User: My target is an HTH hxlR-type domain-containing protein from Desulfovibrionaceae: MGGKRRTGYSTELPGANVYTVPCPIIHALNLIGGKWKLPVLWHLFDAESVRYNELKRSVVGITNIMLTQCLRELEAAGLVSRNDFGEVPPRVEYSLTGRGRELLPALRELYKWGEKQLARTAEADPPSS

My starting design is a 63-residue minibinder: SYEQMYEMFKMHYAEFAHDAEEARKAGDPEDEKENRDMMAEDEELIALYKELIKEQRAENGLQ

How does it sit on the target?

Advisor: The modelling finds no reliable placement for it, so it has no contacts to describe. All structures and binding outcomes here are computational estimates, and none has been measured.

User: In round one, is binding preserved, improved or reduced following E15→K and E41→Q in the binder?

Advisor: Reduced, by prediction. One mutation reverses a negative charge on helix 1 and the other removes one on helix 2. Neither design docks convincingly, so contacts cannot explain the loss. The start remains the running best.

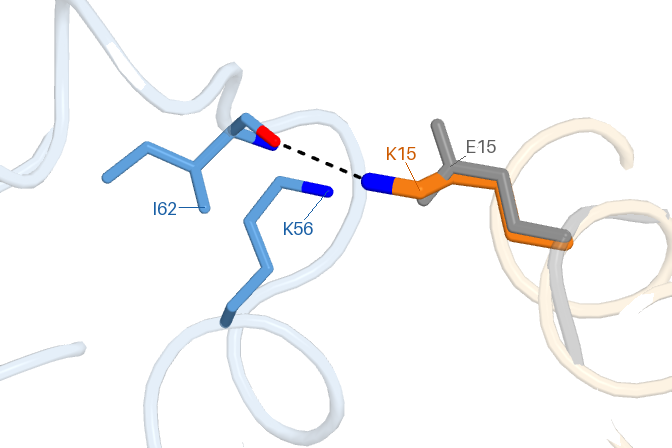
E15→K near target K56 and I62, with the old binder overlaid on the new pose, the old side chain gray, the new orange and target residues blue. These views use one predicted model apiece and draw its polar contacts as dashes; the text follows the consensus of the predictions, so the two can differ.

User: Is the interaction likely to be reinforced by E15→M?

Advisor: No, it is predicted to stay much as it is. The placement is still uncertain, but an uncharged side chain seems tolerable here. The mutation is not kept.

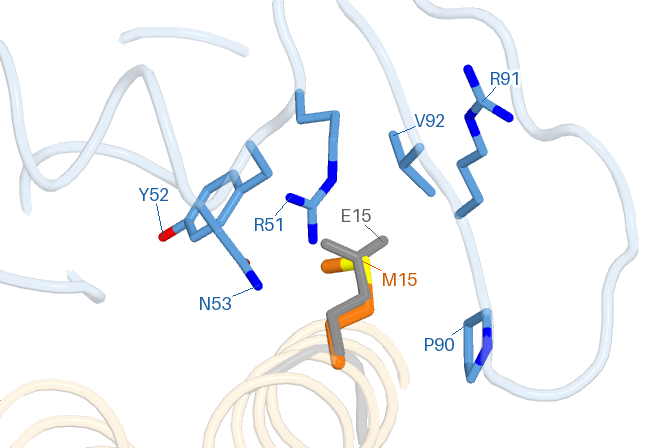
E15→M with target R51, N53, P90 and V92.

User: Does the variant with A14→L and E41→I bind less well than the running best?

Advisor: Yes, less well in the prediction. Each helix gains a bulky hydrophobic side chain, but no dependable pose emerges to show which is responsible.

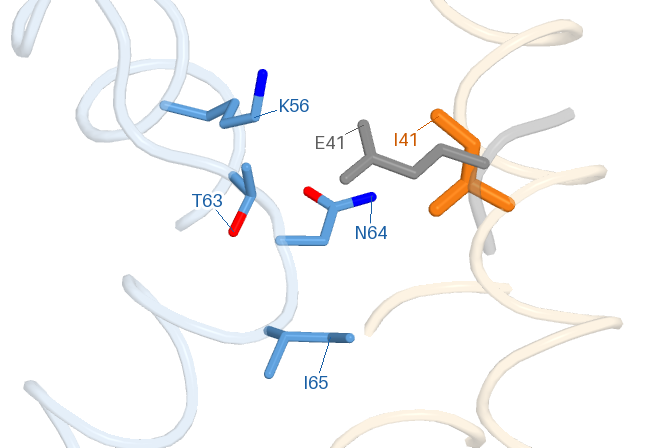
E41→I beside target K56, T63, N64 and I65.

User: Can you tell me whether E41→H damages the interface?

Advisor: Yes, binding is expected to suffer. The docking remains unresolved, but this lone mutation suggests that a mostly neutral ring is a poor substitute for the flexible, acidic glutamate.

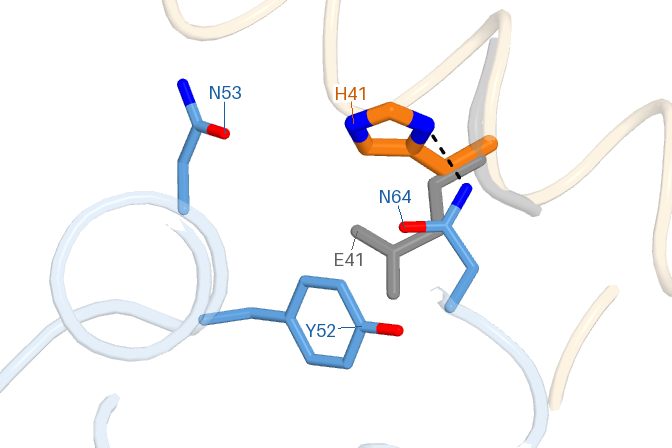
E41→H near target Y52, N53 and N64, with the old binder overlaid on the new pose.

User: Hypothetically, would E15→K with H18→R make binding worse or better?

Advisor: Worse, as computed, again without a settled pose. Both mutations make helix 1 more positive, and both variants carrying K15 lose ground, so positive charge may be unwelcome there.

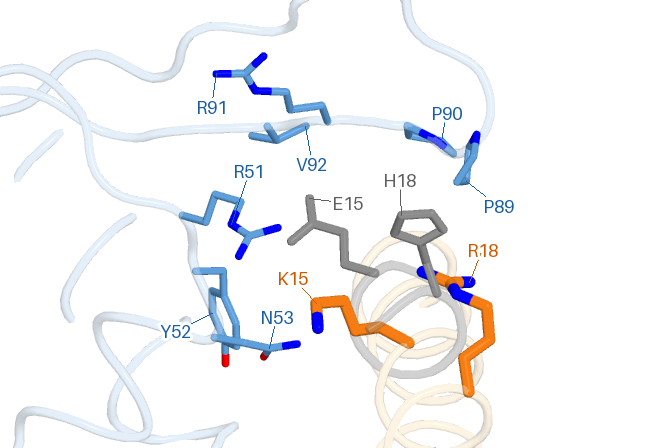
E15→K and H18→R with target R51, N53, P89 and P90.

User: What happens to binding following H12→I and E41→T?

Advisor: Predicted binding is reduced. Both new side chains are β-branched, which helices generally disfavor, though there are no trustworthy contacts to establish a cause.

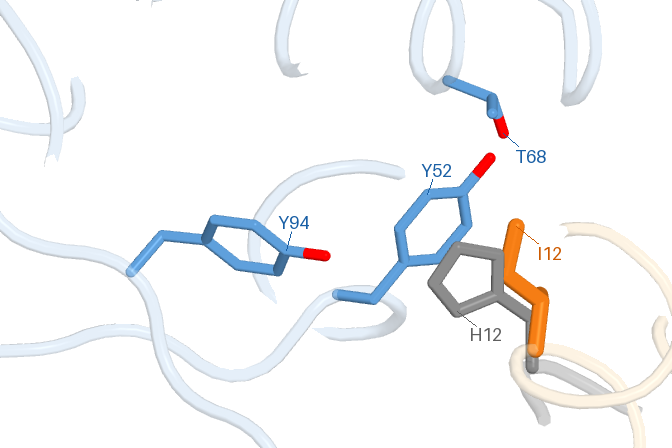
H12→I among target Y52, T68 and Y94.

User: Is E41→L likely to reinforce the interaction?

Advisor: No, it is predicted to undermine it, and the placement stays unclear. Leucine suits helices well, so the loss hints that glutamate's charge or polarity matters at this position.

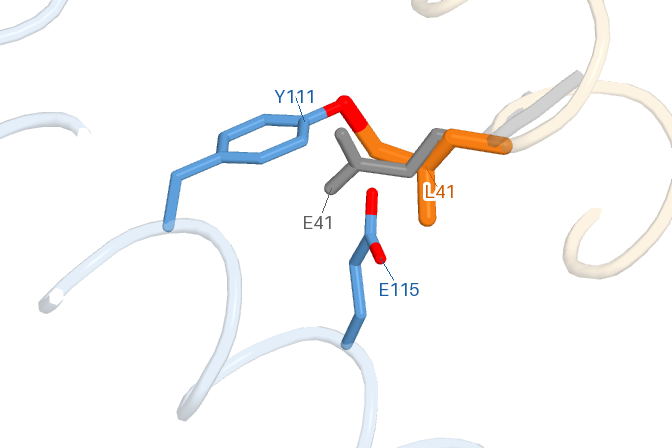
E41→L near target Y111 and E115, with the old binder overlaid on the new pose.

User: Does the variant with M11→E and D42→N bind less well than the running best?

Advisor: No, about as well by prediction, although it does adopt a definite pose. Binder E11 forms a salt bridge with target R82 and rests against V92, while binder N42 touches and hydrogen-bonds to target N64. E11 also lies near the target's acidic D84, and repulsion may offset the gains. The start is still the running best.

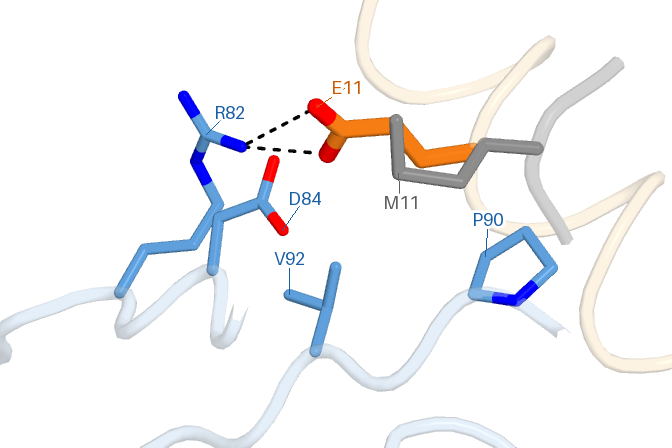
M11→E with target R82, D84, P90 and V92.

User: Do F9→H and L45→Y damage the interface?

Advisor: Yes, modelled binding suffers. Two hydrophobic side chains give way to more polar rings, but with neither design reliably placed, the reason stays open.

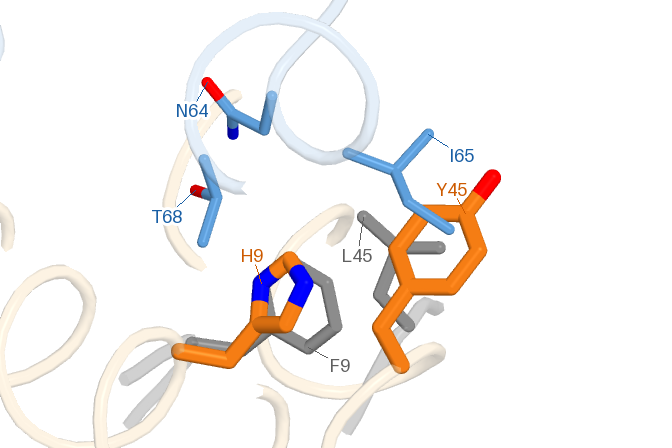
F9→H and L45→Y beside target N64, I65 and T68.

User: Would M8→D with D42→N make binding worse or better?

Advisor: Better, in the prediction, and a defined pose replaces the uncertain one. Binder D8, on helix 1, lies against target T68 and forms salt bridges with both R72 and R82. Binder N42, on helix 2, again hydrogen-bonds to target N64. An acid reaching two arginines plausibly helps, though neither mutation is tested alone. Both enter the new running best.

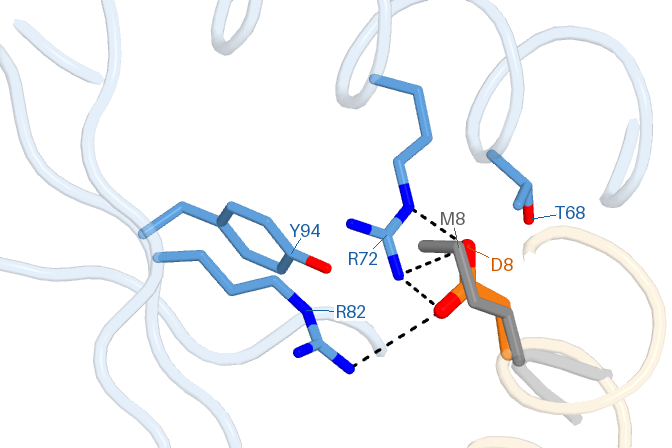
M8→D with target T68, R72, R82 and Y94.

User: On that design, is binding preserved, improved or reduced following M5→L?

Advisor: Preserved, as modelled. Binder M5, early in helix 1, packs against target T68 and Q69, whereas the shorter leucine only grazes them. That packing seems to contribute little, and M5 stays.

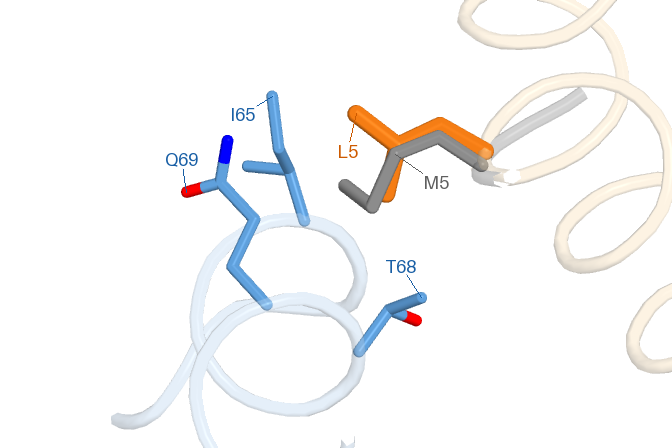
M5→L beside target I65, T68 and Q69.

User: Is the interaction likely to be reinforced by M38→N?

Advisor: Yes, the predicted gain is large. Binder M38, on helix 2, simply leans on target K56. Asparagine keeps that contact and hydrogen-bonds to both K56 and N64, so a short amide appears to suit this polar patch. Elsewhere, binder E15 gains a salt bridge with target R51, and binder E41 a hydrogen bond to the backbone of target N64. N38 is carried forward.

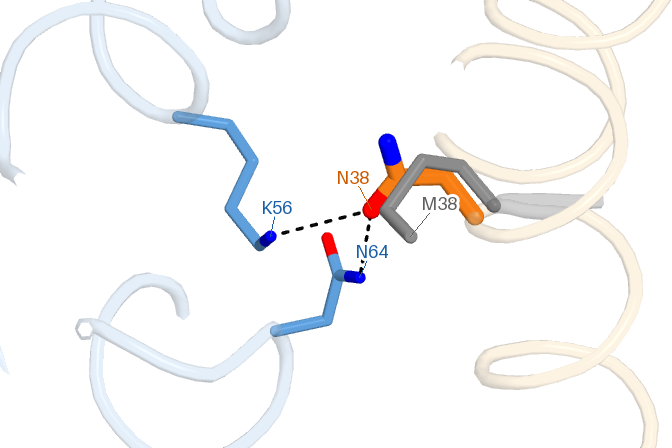
M38→N with target K56 and N64.

User: Does the variant with Q4→E and M11→I bind less well than the running best?

Advisor: No, it is predicted to bind better. Binder Q4 only brushes target R72, while E4 packs against it with a complementary charge. Binder M11 lies against target R82, P90 and V92, whereas I11 just skims these and D84. Meanwhile binder H12 settles onto target V92 and Y94, hydrogen-bonding to the latter, although binder E15 loses its bridge to target R51. The shorter I11 may make room for H12, but the credit cannot be divided. Both mutations join the running best.

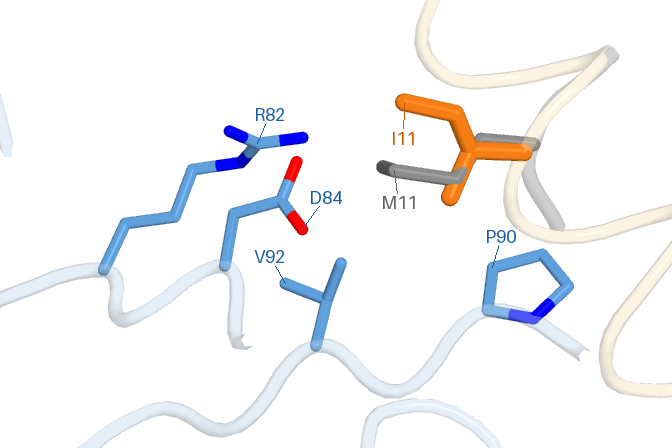
M11→I with target R82, D84, P90 and V92.

User: Can you tell me whether F16→L with L45→Y damages the interface?

Advisor: Yes, computed binding suffers badly. Binder F16, on helix 1, contacts target Y52 and N53, but leucine reaches only N53. Binder Y45 meets target N64 and I65, as L45 does. Binder H12 also loses target V92, and binder N38 loses a hydrogen bond to target N64. Lost aromatic packing is a plausible cause, but Y45 appears in an earlier losing round and may share the blame.

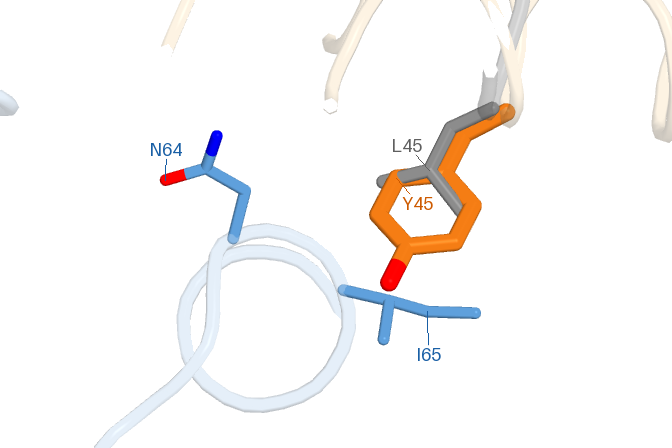
L45→Y beside target N64 and I65.

User: Hypothetically, would F16→I with N38→H make binding worse or better?

Advisor: Far worse, by prediction. Binder I16 makes only glancing contact with target Y52, N53 and N64. Binder H38 keeps the hydrogen bond to target K56 and the backbone one to N64, but lacks asparagine's side-chain bond to N64. Binder H12 trades packing on target V92 and Y94 for packing and a hydrogen bond at T68, while binder E15 leaves target P90 and regains R51. Either mutation could be disturbing the fit.

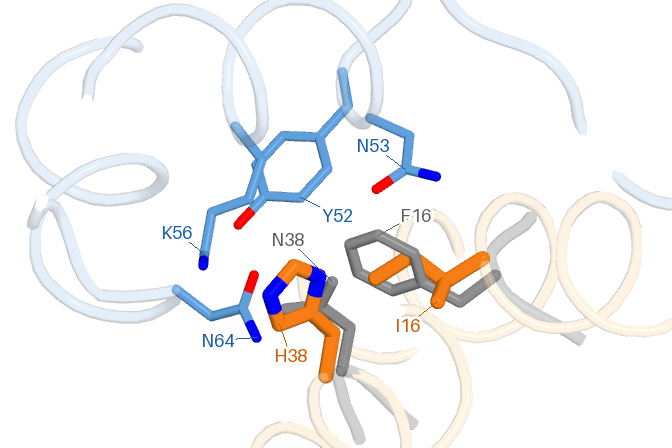
N38→H and F16→I with target Y52, N53, K56 and N64.

User: Is binding preserved, improved or reduced following H12→Q and R36→E?

Advisor: Preserved, as computed. Binder Q12 still rests on target Y52 and hydrogen-bonds to Y52 and T68, perhaps compensating for histidine's lost contacts with V92 and Y94. Binder N38 loses its backbone hydrogen bond to target N64. Position 36, on helix 2, has no lasting target contact with either charge. The running best is unchanged.

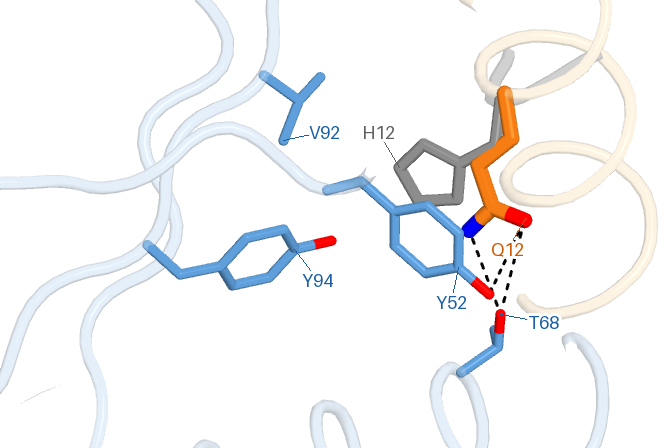
H12→Q among target Y52, T68, V92 and Y94.

User: Are F16→A and E41→R likely to reinforce the interaction?

Advisor: No, they are predicted to undermine it severely. Binder A16 gives up the ring's contacts with target Y52 and N53. Binder R41 still touches target N64 but loses glutamate's hydrogen bond to its backbone, and binder H12 loses target V92 and Y94. New links from binder E15 to target R51 and binder N35 to target N53 apparently cannot compensate. Neither mutation is kept.

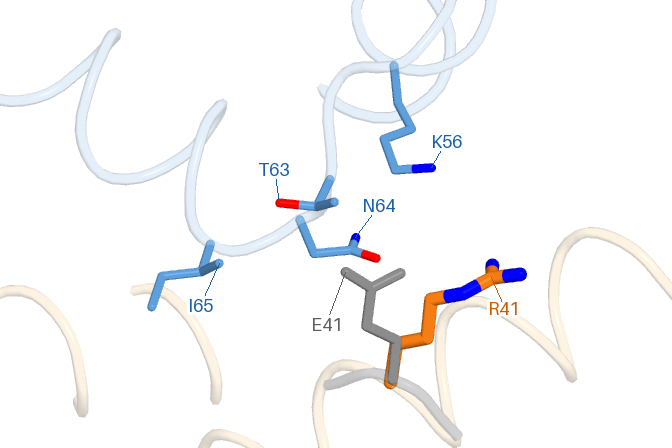
E41→R beside target K56, T63, N64 and I65.

User: Which design ranks best overall?

Advisor: The one carrying Q4→E, M8→D, M11→I, M38→N and D42→N, which has a confidently modelled interface and far better predicted binding than the start: SYEEMYEDFKIHYAEFAHDAEEARKAGDPEDEKENRDNMAENEELIALYKELIKEQRAENGLQ

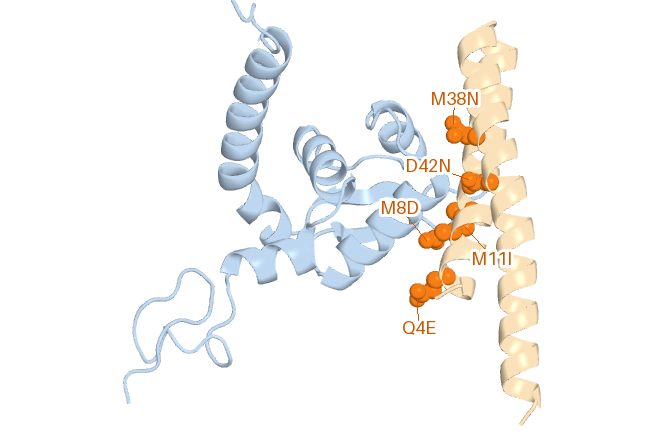
The final complex, with the target pale blue, the binder pale orange and side chains that differ from the start as orange spheres.

User: What does this target want from a binder?

Advisor: The predictions favor acids facing its arginines: binder D8 at target R72 and R82, D19 at target R51, and D31 and E34 at target R57. They also favor hydrogen-bonding side chains around target N64, namely binder N38, E41 and N42. N38, which also bonds to target K56, is the one gain traced to a single mutation.

For packing, they favor aromatic F16 against target Y52 and N53, with binder F9, L45 and Y49 around target I65. Binder position 12 accepts histidine or glutamine, both able to pack and hydrogen-bond near target Y52.

They disfavor replacing binder E41, shrinking F16, putting tyrosine at 45 or adding positive charge at 15 and 18, though only the E41 warning has support from single mutations.